Variants of a minibinder for translation initiation factor IF-1

The target is translation initiation factor IF-1 from Clostridioides difficile.

Target sequence: MAKKDVIELEGTVSEALPNAMFKVKLENGHEILCHISGKLRMNFIRILEGDKVNVELSPYDLTRGRITWRKK

Starting binder: GILELERELQRKIDRMREELAEVEEPELRRKLEAHINFHSEVRDSLRRMREAGEPITAYLLRLVRFARDAFRRLMELIRAWRAAQ

A model of the two together, with the target as the first chain:
Amino acid sequence: MAKKDVIELEGTVSEALPNAMFKVKLENGHEILCHISGKLRMNFIRILEGDKVNVELSPYDLTRGRITWRKK
Amino acid sequence: GILELERELQRKIDRMREELAEVEEPELRRKLEAHINFHSEVRDSLRRMREAGEPITAYLLRLVRFARDAFRRLMELIRAWRAAQ
Repeated sequence: MAKKDVIELEGTVSEALPNAMFKVKLENGHEILCHISGKLRMNFIRILEGDKVNVELSPYDLTRGRITWRKK
Repeated sequence: GILELERELQRKIDRMREELAEVEEPELRRKLEAHINFHSEVRDSLRRMREAGEPITAYLLRLVRFARDAFRRLMELIRAWRAAQ
């Protein structure tokens, strides 16, 4: 089911953390803790510091975002 | 203009800080802290653009609109929590 309220933002991975968690710095400088999507994890996509990513953020939970795509 | 948006975000930040001083539930406190941090960063970005004489970007406008939605939902959650106490 589509989540109408989420926002998709671009960011850069600033830090890789244990348990497939990452800090992502958004274009405005805000850093948010993110996990990778199950799809990326199931496809063994590695996320490294400096990678540009798309992050999904829900207005219902600003404590965490979800990395949905890795760019170059 | 941009100053009006900064003031709007500041009012929401102030309201959330007031709530944080009253709320004891750890989960709600974590949400309040995350919202305050997010809103503060957006406000600071707006201030930097205004001080540089730059027009607001579409990206930043998206963040402002998202912040409004997130604030509304957080206040609804706190009201529901208090009604259940």

All structures and binding effects described here are predicted by computation, not measured in a laboratory.

We begin on the binder's third helix, with methionine in place of Tyr59, tryptophan in place of Arg62 and histidine in place of Arg73. Tyr59 and Arg62 hydrogen-bond to the target's backbone, while Arg73 meets target Asp5, Pro59 and Tyr60. The candidate is far inferior by the score, so the start remains our working design. No reliable complex emerges, and we cannot single out a mutation.

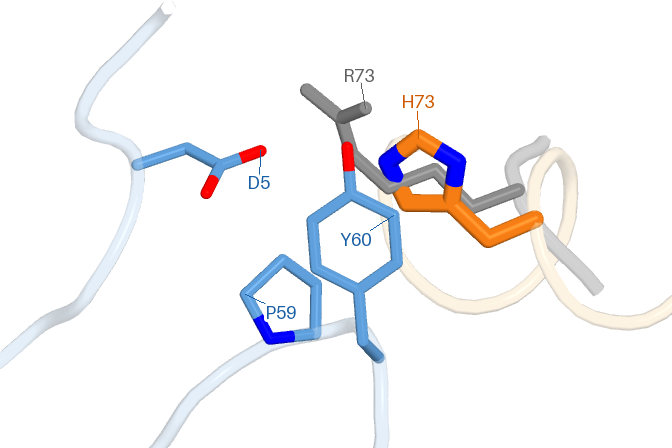
Histidine (orange) in place of Arg73 (gray), with target Asp5, Pro59 and Tyr60 (blue). Only one of the repeated predictions is pictured each time, with dashes for its possible hydrogen bonds; a bond that most other predictions lack is treated as absent in the text.

Next come serine in place of Glu41 on helix two, and lysine in place of Leu63 and arginine in place of Asp69 on helix three. Glu41 touches target His30, Leu63 rests against target Leu9 and Asn28, and Asp69 lies near target Asp5. Predicted binding is greatly improved, and this becomes the working design. Ser41 meets target Asn28, while Lys63 and Arg69 form salt bridges with target Glu27 and Asp5, respectively. Trading repulsion for attraction probably helps, although the three mutations share the credit.

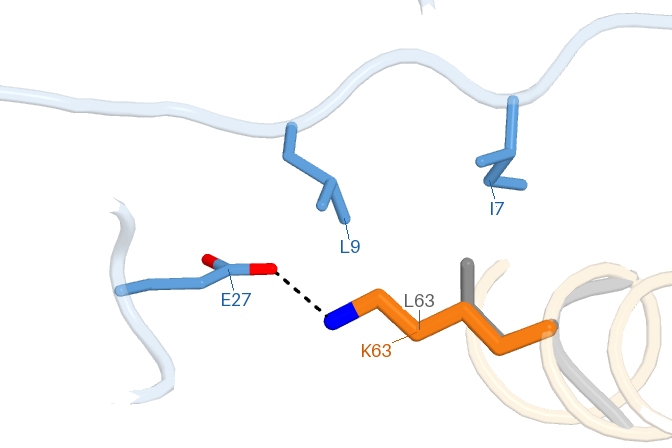
Lysine in place of Leu63, with the old binder overlaid on the new pose, near target Ile7, Leu9 and Glu27.

Now consider asparagine in place of Lys31, a second-helix residue that pairs with target Asp61 and touches target Thr63. Predicted binding is essentially unchanged, and we keep the lysine. Asparagine retains only the Thr63 contact, suggesting that this salt bridge adds little.

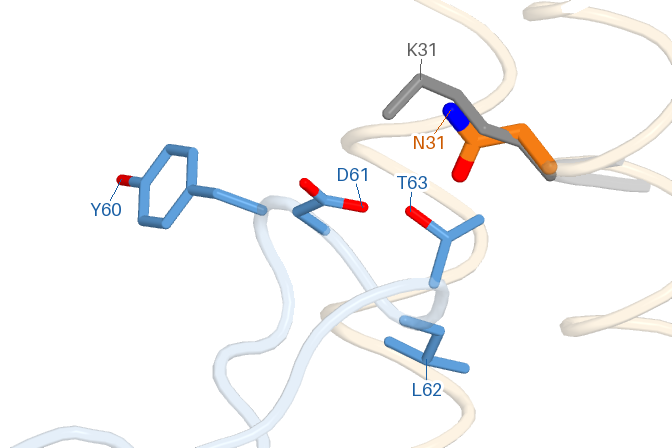
Asparagine in place of Lys31, near target Asp61 and Thr63.

The next candidate has histidine in place of Ala34, tyrosine in place of Asn37 and phenylalanine in place of Ala70. On helix two, Ala34 touches target His30 and Leu62, and Asn37 hydrogen-bonds to that histidine. On helix three, Ala70 meets target Pro59. The combination is computed to be strongly unfavorable and is dropped. It has no dependable bound arrangement, perhaps because the rings crowd a close fit.

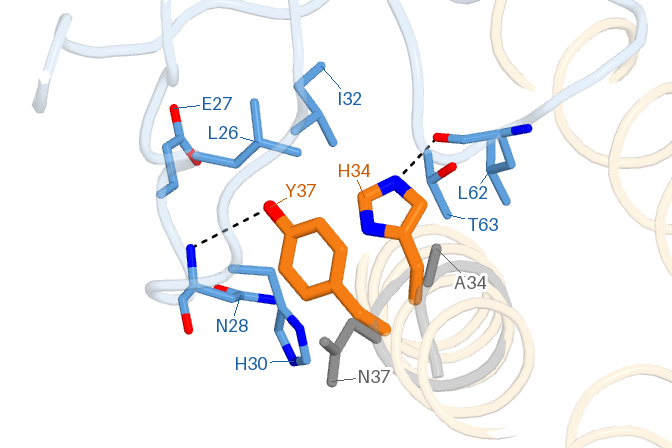
Histidine in place of Ala34 and tyrosine in place of Asn37, near target Asn28, His30 and Leu62.

What about valine in place of Arg62, which lies against target Ile7? Predicted binding is reduced, so arginine stays. Valine still reaches Ile7, but binder Phe38 loses target Ile7 and Leu9, hinting that the cost lies in altered packing elsewhere.

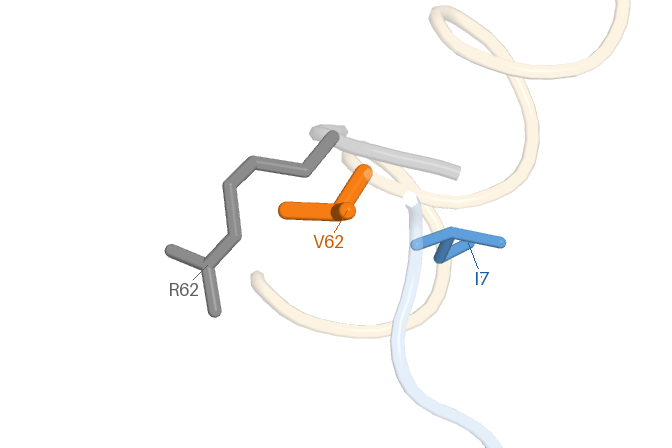
Valine in place of Arg62, beside target Ile7.

We turn to serine in place of Asn37, arginine in place of Tyr59 and isoleucine in place of Arg73. The old residues hydrogen-bond to the target's His30, Glu8 backbone and Tyr60, respectively. This candidate is inferior by the score and is set aside. The first two bonds survive, Arg59 pairs with target Glu27, and Ile73 touches target Pro59 and Tyr60. Binder Phe38 again loses target Ile7 and Leu9, which may outweigh the added salt bridge.

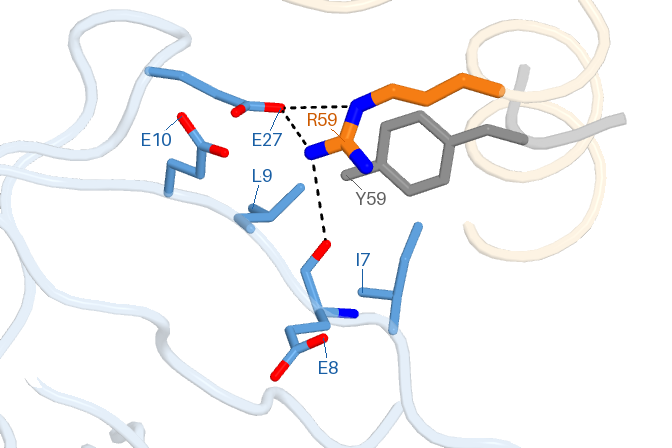
Arginine in place of Tyr59, near target Glu8 and Glu27.

Now take tryptophan in place of Ala34, leucine in place of Arg62 and valine in place of Phe66. Ala34 touches target His30 and Leu62, and Arg62 touches target Ile7. Phe66, on helix three, nestles among target Val6, Ile7, Leu57, Ser58, Pro59 and Leu62. Predicted binding is sharply reduced, and none is kept. The binder's placement becomes uncertain; crowding at 34 and lost packing at 66 are both plausible causes.

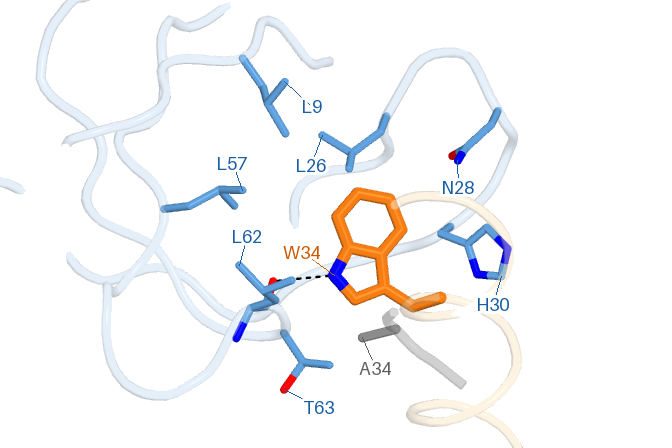
Tryptophan in place of Ala34, near target His30, Leu62 and Thr63.

Suppose we put only tyrosine in place of Phe66, in that same largely nonpolar pocket. This is computed to be strongly unfavorable, and phenylalanine stays. There is no trustworthy complex to inspect, but the sole addition is a hydroxyl, which presumably lacks room or a hydrogen-bonding partner.

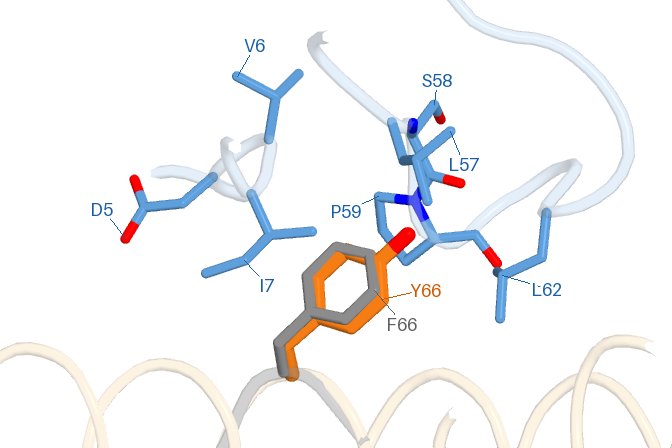
Tyrosine in place of Phe66, among target Val6, Ile7, Leu57, Pro59 and Leu62.

Next is phenylalanine in place of Lys31, the partner of target Asp61. The candidate is inferior by the score and is left behind. The ring contacts target Asp61 and Thr63. Since asparagine gives up the salt bridge harmlessly, the likelier problem is a bulky nonpolar group on a polar loop.

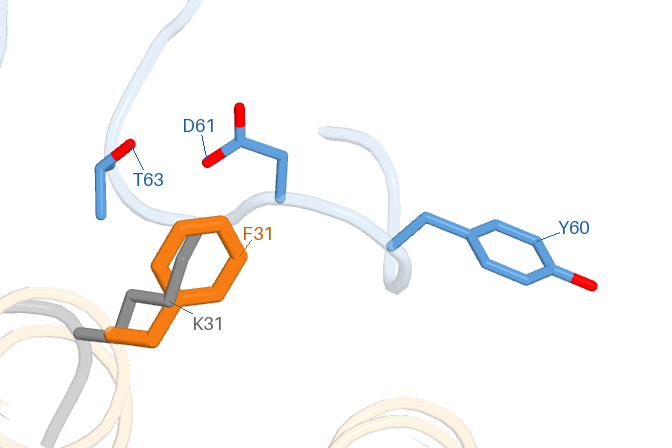
Phenylalanine in place of Lys31, near target Tyr60, Asp61 and Thr63.

Another candidate combines asparagine in place of Lys31, alanine in place of Asn37 and isoleucine in place of Arg73. The old residues make polar contacts with target Asp61, His30 and Tyr60, respectively. Predicted binding is improved, and all three enter the working design. Asn31 only grazes the target, Ala37 rests on target His30, and Ile73 covers target Pro59 and Tyr60. Binder Arg69 gains a hydrogen bond to that tyrosine, and binder Arg62 gains one to the target's Val6 backbone. A closer overall fit may be responsible, but no mutation is isolated as the cause.

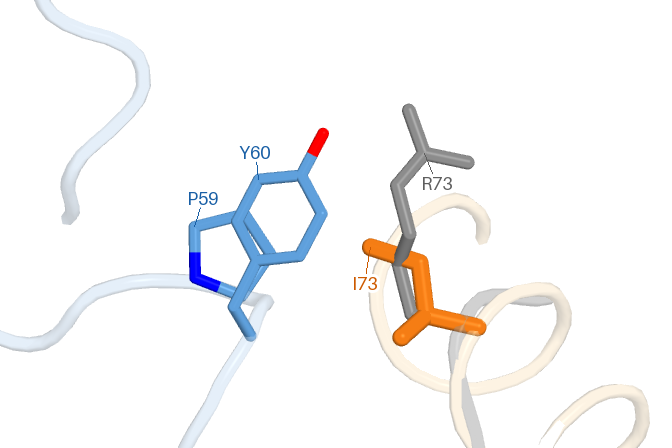
Isoleucine in place of Arg73, beside target Pro59 and Tyr60.

From there we try tyrosine in place of Glu33, threonine in place of Ser41 and tyrosine in place of Lys63. Glu33, on helix two, brushes target His30, Ser41 touches target Asn28, and Lys63 pairs with target Glu27. The result is far inferior by the score and is discarded. Tyr33 finds no stable partner, Thr41 spans target Asn28 to His30, and Tyr63 meets target Leu9 and Asn28. The missing salt bridge may matter, as may binder Phe38 losing target Ile7 and Leu9.

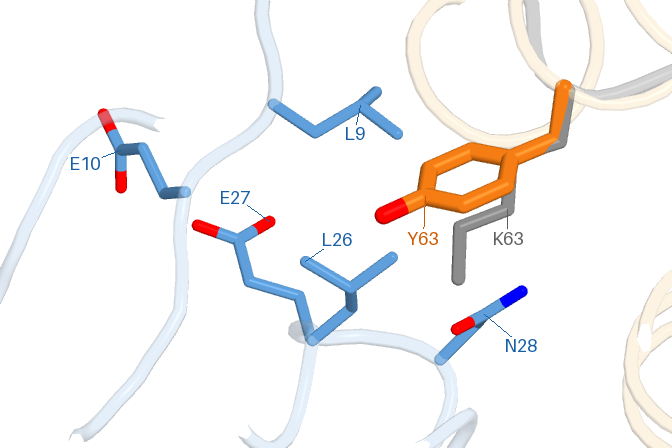
Tyrosine in place of Lys63, with the old binder overlaid on the new pose, near target Leu9, Glu27 and Asn28.

Consider asparagine in place of His35, which leans on target Leu62 from helix two. The mutation is computed to be unfavorable, so histidine remains. Asparagine scarcely reaches Leu62, and binder Arg62 loses contacts too. The larger ring probably helps seat the binder.

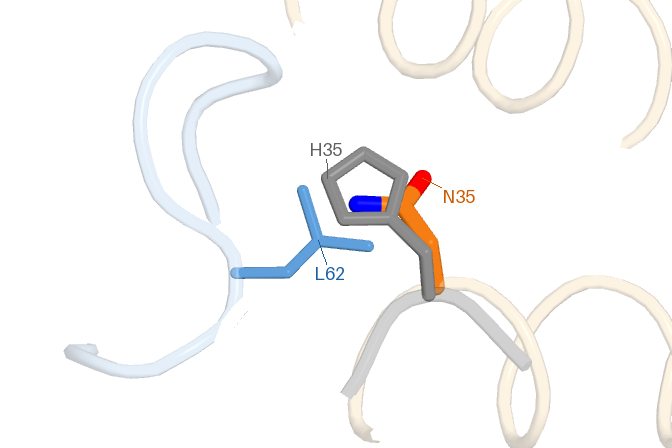
Asparagine in place of His35, beside target Leu62.

Now we put lysine in place of Leu77, a third-helix residue with no consistent target contact. Predicted binding is slightly improved, and lysine joins the working design. It hydrogen-bonds to the backbone of target Tyr60, plausibly a small gain at the interface's edge.

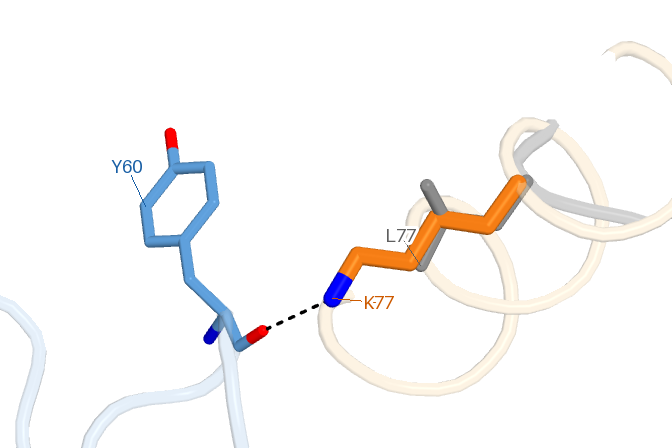
Lysine in place of Leu77, beside target Tyr60.

Then come alanine in place of Glu33, valine in place of Arg62 and asparagine in place of Arg69. Glu33 skims target His30, Arg62 bonds to the target's Val6 backbone, and Arg69 engages target Asp5, Pro59 and Tyr60. Predicted binding is reduced, and the working design stands. Ala33 remains peripheral, while Val62 and Asn69 keep only their packing against target Ile7 and Pro59, respectively. Losing the arginines' polar contacts is the likely cost.

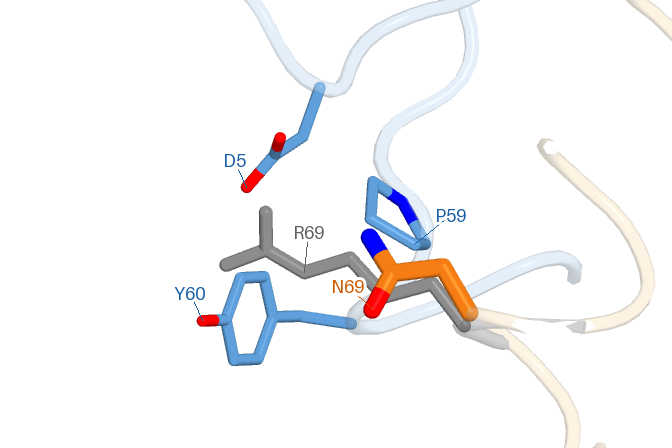
Asparagine in place of Arg69, near target Asp5, Pro59 and Tyr60.

We also have leucine in place of Ser41, asparagine in place of Tyr59 and asparagine in place of Arg69. Ser41 touches target Asn28, Tyr59 meets target Ile7 and the Glu8 backbone, and Arg69 pairs with target Asp5. This set is computed to be unfavorable and is not kept. Leu41 reaches target Glu27 and Asn28, but Asn59 disengages, Asn69 makes only glancing contact, and binder Lys63 loses its salt bridge. Several losses probably add up.

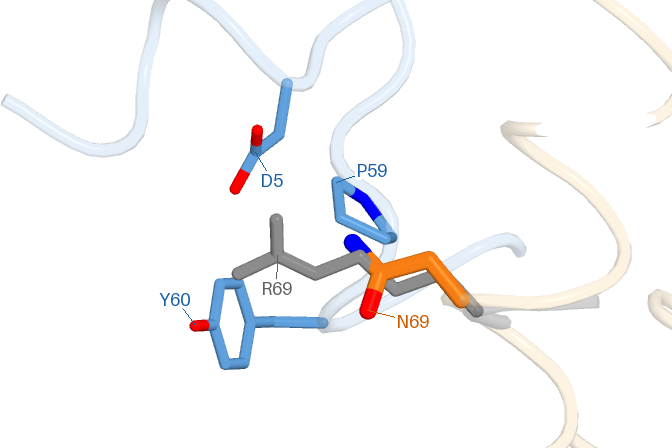
Target Asp5, Pro59 and Tyr60 around asparagine in place of binder Arg69.

Now take asparagine in place of His35, arginine in place of Tyr59 and serine in place of Ala70. The old residues rest against target Leu62, Ile7 and Pro59, respectively. The candidate is slightly inferior by the score and is not adopted. Asn35 hardly meets Leu62, Arg59 keeps the bond to target Glu8 but leaves Ile7, and Ser70 touches both Pro59 and Leu62. Thinner packing at 35 and 59 may explain the small decline.

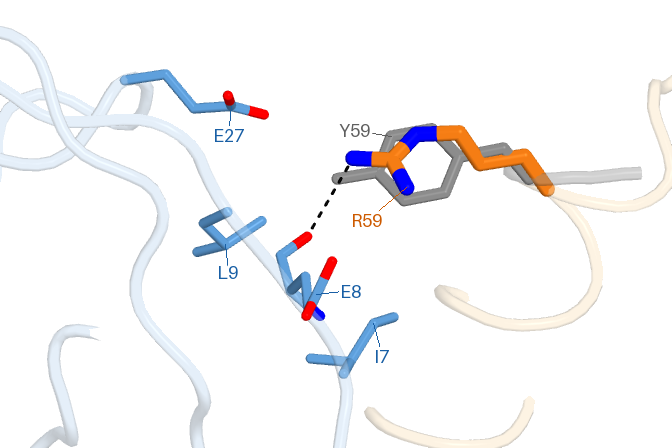
Arginine in place of Tyr59, near target Ile7, Glu8, Leu9 and Glu27.

The best design overall therefore carries Asn31, Ala37, Ser41, Lys63, Arg69, Ile73 and Lys77. It is far superior to the start by the score, and its interface is predicted with confidence.

Final binder: GILELERELQRKIDRMREELAEVEEPELRRNLEAHIAFHSSVRDSLRRMREAGEPITAYLLRKVRFARRAFRILMEKIRAWRAAQ

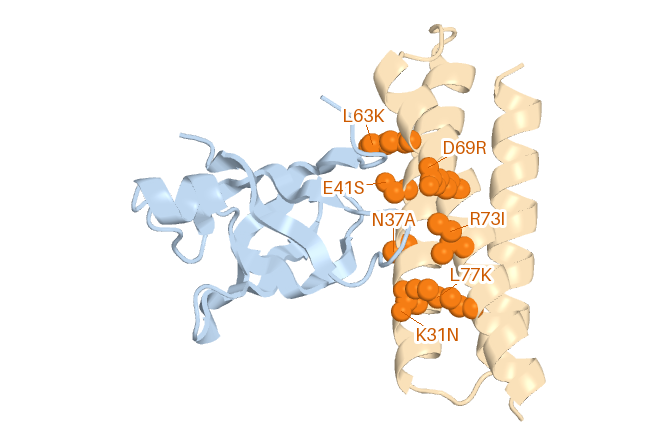
The final complex, with the target pale blue, the binder pale orange and side chains that differ from the start as orange spheres.

So what does this target want? The predictions favor a nonpolar center, with binder Phe66 seated among target Ile7, Leu57, Pro59 and Leu62, supported by binder His35 and Phe38, though the latter is never varied. Around it they favor long, positively charged side chains: Lys63 and Arg69 facing target Glu27 and Asp5, and Arg62 and, more modestly, Lys77 reaching the target's backbone. Binder Tyr59 supplies both packing and a backbone hydrogen bond.

On the evidence of combined mutations only, the predictions also favor small residues at binder positions 34, 37, 41 and 70, and accept isoleucine at 73. They argue against a hydroxyl on the ring at 66, phenylalanine at 31, shorter side chains at 35 or 62, and probably a negative charge facing target Asp5.